User: I'm trying to learn what makes a nanobody better against aldose 1-epimerase from Flavobacteriaceae. These are the two chains I'm starting from.
Target, possibly one domain of the full protein: MDTLKTGNHQVTIDQGELVGYTFHEMELIHQKGQPGWAHSDTEMFPIIGPTAEIGYRVQVSKGNAIQDQHGLLRELIYQPVASSENSASYIKSYIAGTVIKNSKYPDKSPMQYLIWPYSFELTKKFELNDQGLTISFELSGDLDMPYMLGYHPAFNLLTDKPVVQAGELEISLDEVIQAGGKAFEIPEAREIILYDQCRIHVKTNGFDNFMLWTEVPNMLCIEPVTYYPYTRPQQFLHEGFDYLGRDGKLYSVNIIPQK
Starting nanobody: QVQLQESGGGLVQTGGSLRLSCKASGRTSSLYAMAWSRQAPGKQREFVASITWYGGRQYYSGSVKGRFTVSRDNAKETVYLQMNDLKPEDSAVYYCAAGKSSGGAIRIEYADYWGRGTQVTVSS

Here is the predicted structure of the unmutated complex.
């Protein structure tokens, strides 16, 4: 467990999971075990969304890609790379063709194993300063690897009337709950503001979209995504891929609380 | 390719209601969403509300949220804007728009098709 602290900001990270963010004694991050979700954050990679309607087989050029909802990255374990008083980084690595046990089997999925025909490394880095937290994802791997990337942090809701604003759009908590398991899509947005007890700006680079999810009034997941998968049938999921260049790709999420 | 025809504008008193309609024709199967925008004299055109063509997901600007409701009838290829609790600042020409991508109907600059507009005037 790593703790980053500067001024009135304190961040707690457990094996690469953002498990706490205290700002002026307010806990901004959903605590595991409270109603709504068993986690505080996760990633969605190399795919976002469900695959059951396509037999858990995702269409890629190298073939043999067996993926369950939101991909296999969450089945891997982060290894610590570096830490300081205000930063921490963690890496996940995958060698093409490695068979991964599906944690959803058998209770939530018929698929016992997952496999991806591309190698990759993903470094998750946390950097804290006096304005907020930056979480970055550095992706490297096989040239032309198809992928999607999403980040799935859960925020505490400290009032009973939170509002999300994205440009001219205003989204209420009730609308997010009504969207259900498909989440509430906010396309072509790189910044949103959560108005709750404090104001939280979430700014991104590389993702270009958000989706919002919750089933309970005490929590809101604000999810930067490269692709929103629920508009089209699952057979077209592969059309949402980005393709990895020679130099890899960097993504970032800035979480900036303000009073 | 897609043609949009608005109807339902007119004069109404403050606190009153109007319902706008936008009929789409042509290659409507290619649409992602349909939207309403408005332009008052001396102001830039602004987003009002939109609805995805499939799935029916609704989006609203903060200025109209809670007062306006967008809806669709895919069998009639028509999108509606129910405007309640109208205020003088809602007076504008209301335009129907449609986009083939997720951004086009939500961001005015990305809309692919536009109607001619219908005037809504809210008297004090």
How does the starting design sit on the target? Residue numbers simply run along each chain.

Reply: Everything here, structures and binding changes alike, comes from computation, and no measurement has confirmed it. In the model, the nanobody lies against target strands containing Leu169, Glu170, Phe184, Glu185 and Pro187, plus nearby loops. In its first CDR loop, Tyr32 hydrogen-bonds to the target's Glu185 and rests against Thr231. In the second, Arg57 reaches the backbone of the target's Ala183 and covers Phe184, while Tyr59 lies over Leu169, Phe184 and Pro187 and hydrogen-bonds to the backbone of Glu185. In the third, Ile106 sits on the target's Leu169 and Pro187, Ser102 also touches Pro187, and Gly103, Arg107 and Tyr110 meet Glu188. The framework helps too: the backbones of Phe47 and Tyr60 pair with the target's Glu168 and Glu170, and Lys65 forms a salt bridge with Glu175.

User: Let's start in the second CDR loop. Is the Tyr54Ser variant going to bind the target worse?

Reply: No, better, according to the prediction, so this mutation is kept. Tyr54 has no lasting contact with the target in the starting model, and Ser54 makes only a slight one, with the target's Thr231. A bulky aromatic ring with nothing to hold may be a poor use of this spot, and a small polar residue may suit it better, but so faint a contact doesn't really account for the gain.

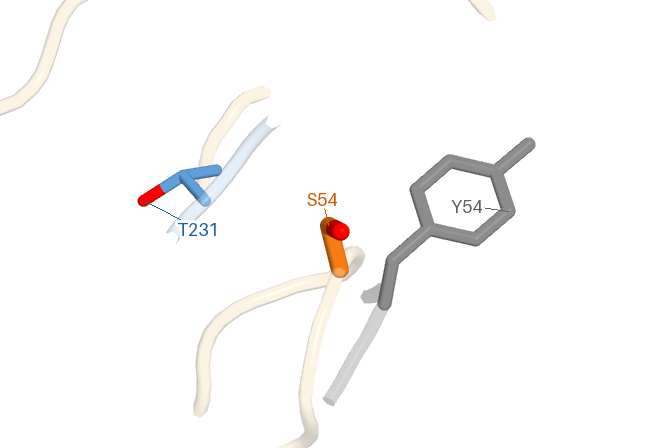
Close-up of Tyr54Ser, with the old side chain in gray, the new one in orange and the target's Thr231 in blue. Here and below, any dashes link polar atoms that lie close in one sampled model; the discussion ignores those that don't recur across predictions.

User: Next round, same loop, with Tyr54Ser in place. What does Tyr59His do to the affinity of the binder for the target?

Reply: Predicted affinity decreases, by a large margin, so the best design so far stays as it is. Tyr59 covers the target's Leu169, Phe184 and Pro187 and hydrogen-bonds to the backbone of Glu185. With His59 the model can't place the complex reliably, so its new contacts can't be read. Histidine is aromatic but smaller and more polar, which probably makes it a weaker cover for this greasy patch.

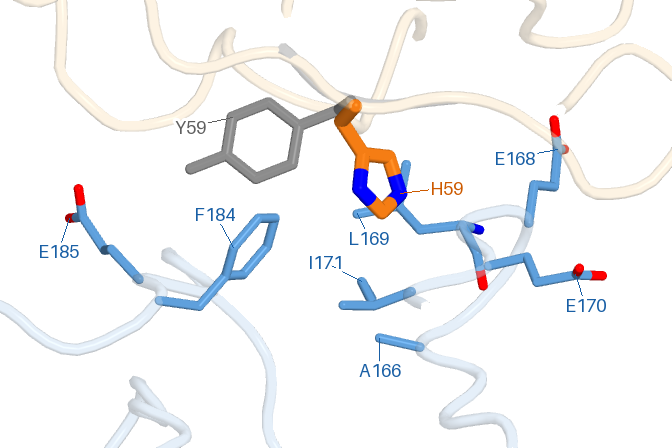
Close-up of Tyr59His, the variant laid onto the earlier design's pose, with target residues including Leu169, Phe184 and Glu185.

User: Now the third CDR loop. If Tyr110Phe were made, would binding to the target suffer?

Reply: No, it is expected to hold steady, and the mutation isn't carried forward. In the best design so far, Tyr110 only grazes the target's Glu188, and Phe110 has no lasting contact at all. The change removes just a hydroxyl group, and with so little contact there to begin with, there was probably little to lose.

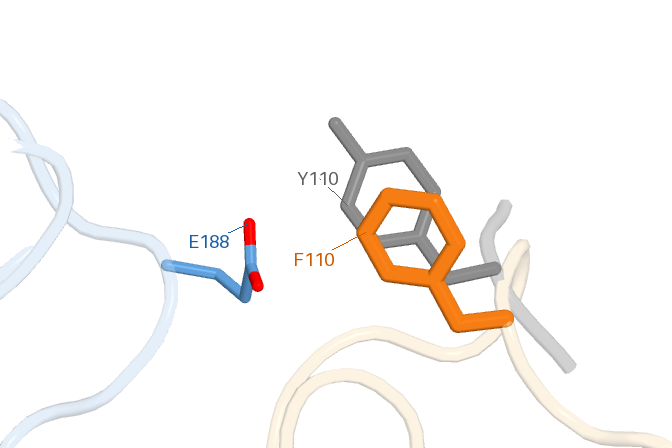
Close-up of Tyr110Phe beside the target's Glu188.

User: Back to the second loop. Is the Arg57Ile variant going to bind the target worse?

Reply: Yes, much worse, by prediction, and Arg57 stays. Its side chain hydrogen-bonds to the backbone of the target's Ala183 while also lying against Phe184. Ile57 keeps the contact with Phe184 but can't form the hydrogen bond. That suggests greasy contact alone isn't enough here, and that the polar end of arginine matters.

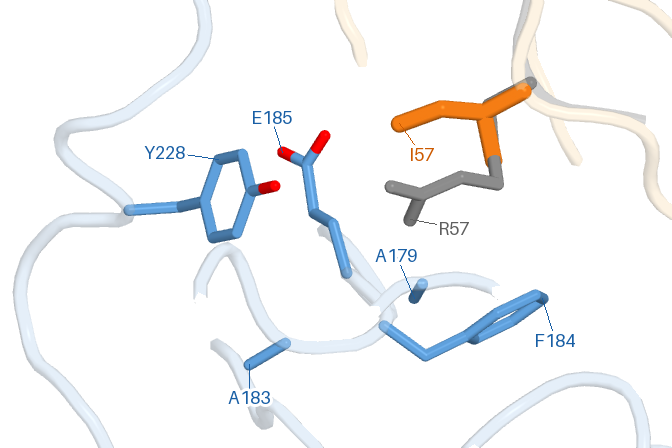
Close-up of Arg57Ile, with the target's Ala179, Ala183, Phe184, Glu185 and Tyr228.

User: Let me return to position 59 with a smaller residue. How does Tyr59Ala affect affinity?

Reply: Affinity is predicted to fall sharply, and the mutation is dropped. Tyrosine's contacts with the target's Leu169, Phe184 and Pro187, and its hydrogen bond to the backbone of Glu185, have no dependable replacement, because the model is unsure how this variant sits. Alanine's side chain is a single methyl group, likely too small to fill the space and unable to hydrogen-bond.

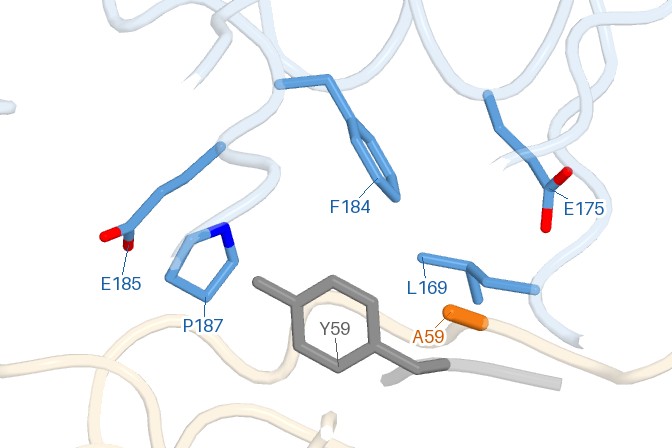
Close-up of Tyr59Ala, with the target's Leu169, Glu175, Phe184, Glu185 and Pro187.

User: And a charged residue there? If Tyr59Asp were made, would binding suffer?

Reply: Yes, binding would suffer badly, the prediction says, so Tyr59 remains. Once more the variant has no trustworthy placement, and the aromatic cover over the target's Leu169, Phe184 and Pro187 can't be counted on. Aspartate is small and negatively charged, which probably suits neither the greasy patch nor the neighboring Glu185.

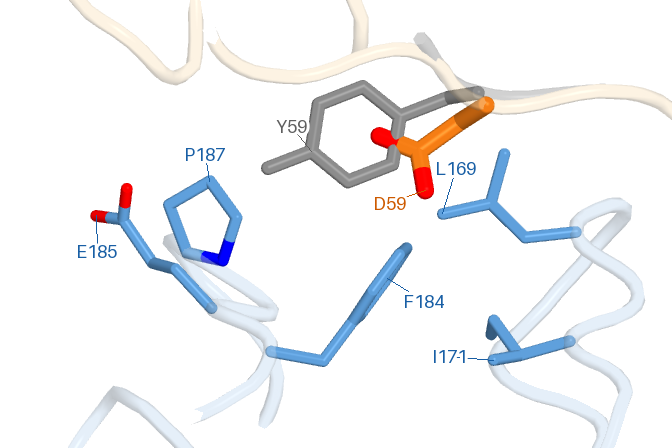
Close-up of Tyr59Asp, the variant laid onto the earlier design's pose, with the target's Leu169, Ile171, Phe184, Glu185 and Pro187.

User: Over to the first CDR loop. Is the Tyr32Asn variant going to bind the target worse?

Reply: Yes, worse, in the computed ranking, and Tyr32 is retained. Tyr32 hydrogen-bonds to the target's Glu185, whereas Asn32 has no lasting contact. A backbone pairing between the nanobody's Gly62 and the target's Glu168 disappears as well. Asparagine is polar but shorter, so it may simply fail to reach; how much the change at Gly62 adds is unclear.

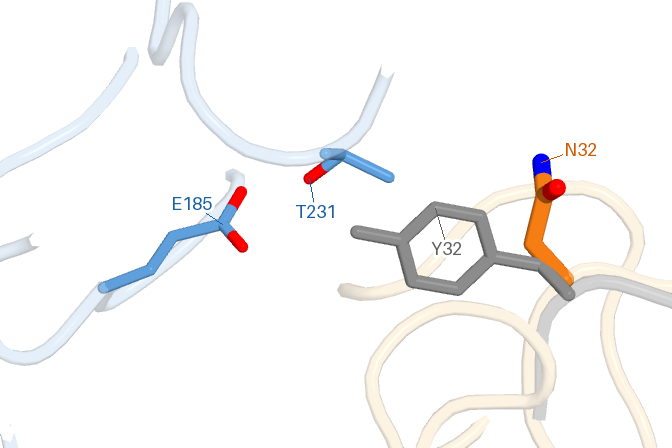
Close-up of Tyr32Asn, with the target's Glu185 and Thr231.

User: What about a positive charge in the second loop: what effect does Gln58Lys have on affinity?

Reply: No discernible effect on affinity is predicted, and Gln58 stays. Gln58 comes only marginally near the target's Glu175 and Phe184, and Lys58 does the same. A positive charge might be expected to favor Glu175, but the contact is probably too slight for the charge to count.

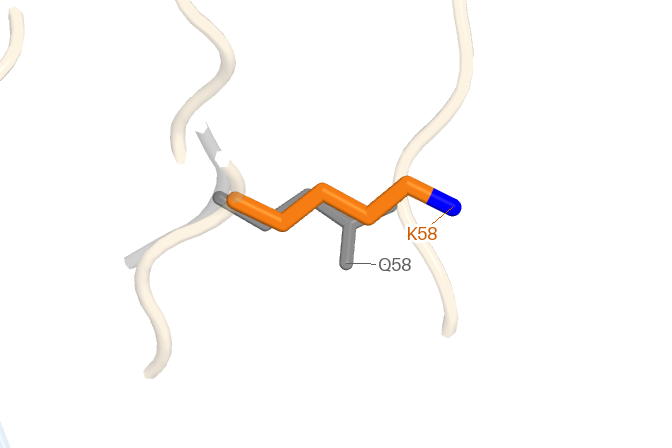
Close-up of Gln58Lys, where no target residue is close enough to be drawn.

User: In the third loop, if Gly103Ile were made, would binding to the target suffer?

Reply: Yes, it is predicted to suffer, so Gly103 is kept. The contacts alone would suggest otherwise: Gly103 only brushes the target's Glu188, while Ile103 presses against it more fully. One possible reason is that a bulky greasy side chain is a poor partner for a charged one, so extra contact needn't mean better binding.

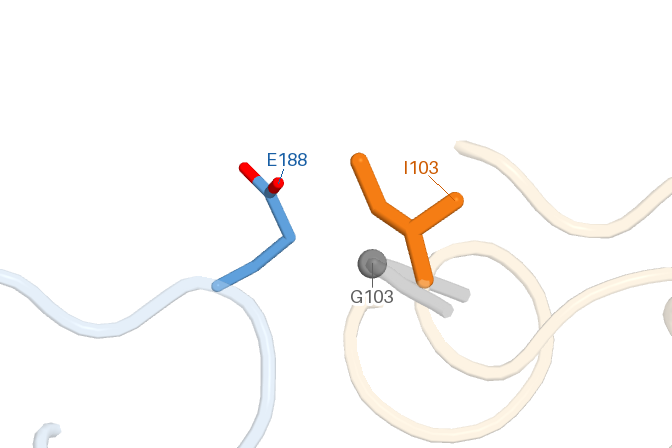
Close-up of Gly103Ile beside the target's Glu188.

User: Three residues further along is Ile106. Is the Ile106Asn variant going to bind the target worse?

Reply: Yes, worse, the model predicts, and the mutation is set aside. Ile106 covers the target's Leu169 and Pro187. Asn106 still touches Leu169 but trades its cover of Pro187 for a hydrogen bond to that residue's backbone. The Gly62 pairing with the target's Glu168 is also lost. A polar side chain is likely a poor match for this greasy spot, and the new hydrogen bond doesn't appear to make up for it.

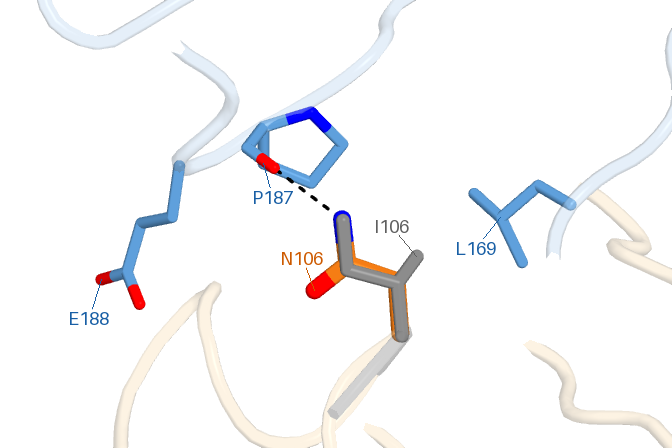
Close-up of Ile106Asn, with the target's Leu169, Pro187 and Glu188.

User: Let's strip position 57 back completely. How would Arg57Gly change affinity?

Reply: Predicted affinity decreases, again by a large margin, so Arg57 stays. Its hydrogen bond to the backbone of the target's Ala183 and its cover of Phe184 both depend on a side chain that glycine lacks. The variant's own placement is uncertain, so nothing firm can be said about what replaces them.

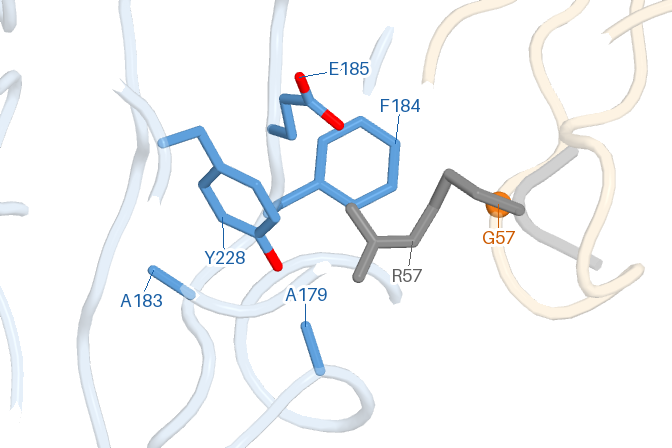
Close-up of Arg57Gly, the variant laid onto the earlier design's pose, with the target's Ala179, Ala183, Phe184, Glu185 and Tyr228.

User: Back at position 106, if Ile106Val were made, would binding suffer?

Reply: No, binding is actually expected to improve, and Ile106Val joins Tyr54Ser in the best design so far. Val106 covers the same two target residues as Ile106 did, Leu169 and Pro187. Valine is one carbon smaller and still greasy, so it may fit a little more easily, but the listed contacts are unchanged and don't explain the gain.

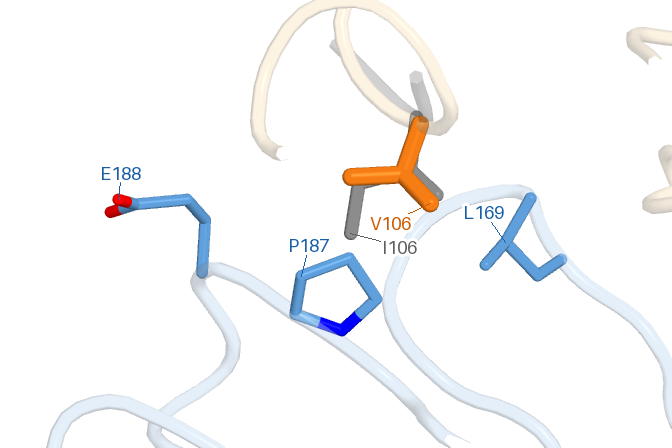
Close-up of Ile106Val, with the target's Leu169, Pro187 and Glu188.

User: With both mutations in place, is the Gln58Thr variant going to bind the target worse?

Reply: No, about equally well, by prediction, so Gln58 is left alone. Thr58 has the same marginal contacts with the target's Glu175 and Phe184. Elsewhere, the nanobody's Tyr32 now rests against the target's Thr231, yet the ranking doesn't move. This position probably sits too far out for its side chain to matter much.

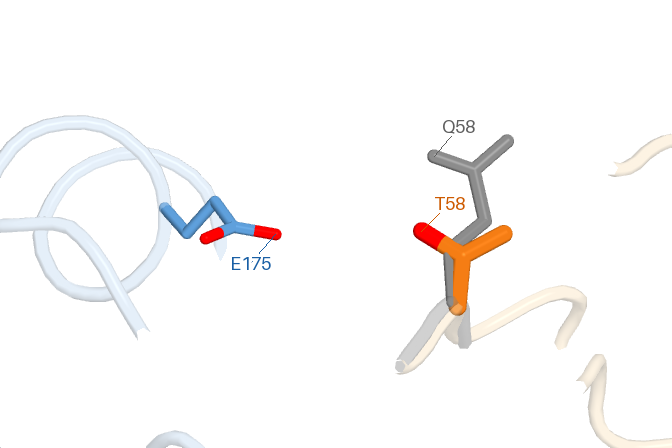
Close-up of Gln58Thr, with the target's Glu175.

User: One more residue at position 59. What does Tyr59Thr do to affinity?

Reply: Affinity is predicted to drop steeply, and Tyr59 is kept. Threonine does have a hydroxyl group, but it is small and has no ring to spread over the target's Leu169, Phe184 and Pro187. The model gives no reliable placement, so whether any contact with Glu185 survives is unknown. Lost size and aromatic surface are the likeliest reasons.

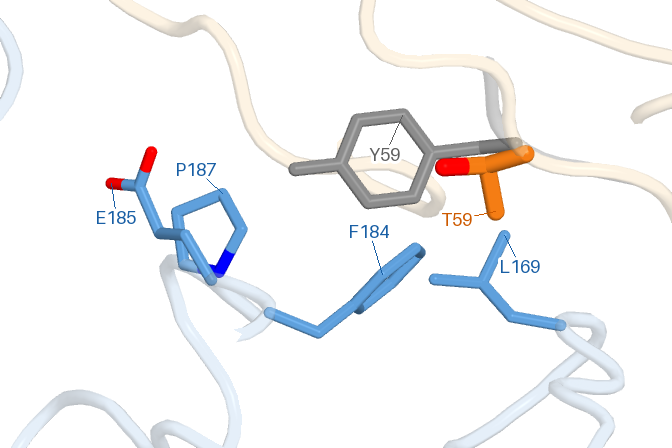
Close-up of Tyr59Thr, the variant laid onto the earlier design's pose, with the target's Leu169, Phe184, Glu185 and Pro187.

User: Position 32 faces a glutamate. If Tyr32Arg were made, would binding suffer?

Reply: Yes, and heavily, according to the prediction, so Tyr32 stays. Arginine's positive charge might seem a natural partner for the target's Glu185, but Arg32 makes no lasting contact, and tyrosine's hydrogen bond is gone. Opposite charge evidently doesn't guarantee a contact. Why this ranks so low isn't clear from the contacts.

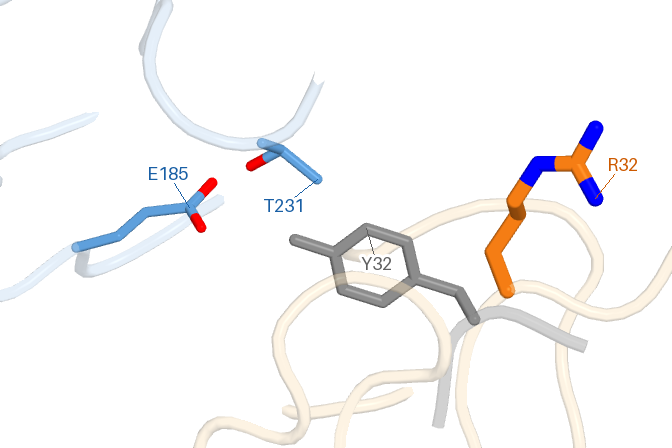
Close-up of Tyr32Arg, with the target's Glu185 and Thr231.

User: Now Gly104Ala, in the third loop. Is this variant going to bind the target worse?

Reply: No, better, the prediction says, and the mutation is carried forward. Neither Gly104 nor Ala104 has a lasting contact of its own. The differences appear elsewhere: the nanobody's Arg57 gains a hydrogen bond to the target's Tyr228, and Tyr110 gains one to Glu188. Alanine is less flexible than glycine, so it may steady the loop, but that is only an inference.

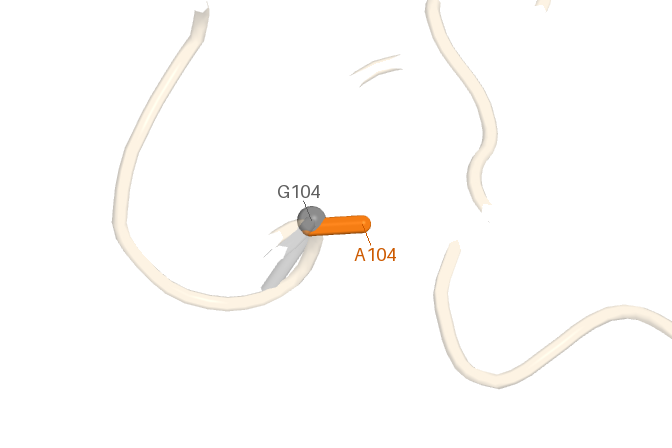
Close-up of Gly104Ala, where no target residue is close enough to be drawn.

User: So where does the design end up?

Reply: The overall best carries Tyr54Ser + Ile106Val + Gly104Ala, and it is predicted to bind far better than the starting design.
Final nanobody: QVQLQESGGGLVQTGGSLRLSCKASGRTSSLYAMAWSRQAPGKQREFVASITWSGGRQYYSGSVKGRFTVSRDNAKETVYLQMNDLKPEDSAVYYCAAGKSSGAAVRIEYADYWGRGTQVTVSS
Its modelled interface is confident. Tyr32 hydrogen-bonds to the target's Glu185 and Thr231, Arg57 holds Ala183, Phe184 and Tyr228, and Val106 keeps its place on Leu169 and Pro187.

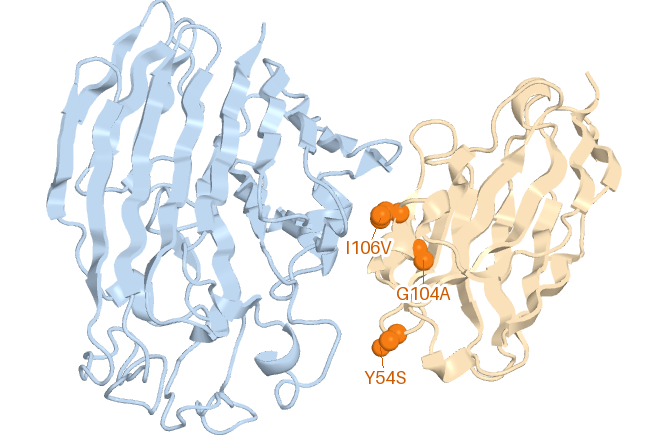
The whole final complex, with the target in pale blue, the nanobody in pale orange and the side chains that differ from the start as orange spheres.

User: What does this target want from a binder, then?

Reply: The predictions favor a few well-placed side chains over more contact everywhere. Position 59 wants tyrosine, whose broad ring covers the target's Leu169 and Phe184 while it hydrogen-bonds to the backbone of Glu185; histidine, alanine, aspartate and threonine all rank far lower. Position 57 wants arginine, for both its greasy contact and its hydrogen bonds, since isoleucine and glycine each cost a great deal. Position 32 wants tyrosine, with asparagine worse and arginine much worse.

Position 106 favors a compact greasy residue: valine over isoleucine, and either over asparagine. At the edges, small residues do well, with serine preferred to tyrosine at 54, alanine to glycine at 104, and glycine to isoleucine at 103. Position 58 is tolerant, as glutamine, lysine and threonine come out level. Phenylalanine at 110 also came out level, but before Gly104Ala, after which Tyr110 hydrogen-bonds to the target's Glu188, so tyrosine is the safer choice there.

The target's surface is rich in acid: Glu168, Glu175, Glu185 and Glu188. Lys65 pairs with Glu175 and looks worth keeping, though no mutation tests it. The nanobody's own Glu46 lies near Glu168, an untested like-charge pairing that might be worth relieving. Avoid adding negative charge near these glutamates, but don't expect positive charge alone to help, as positions 32 and 58 show. Above all, avoid shrinking Tyr59 or removing Arg57.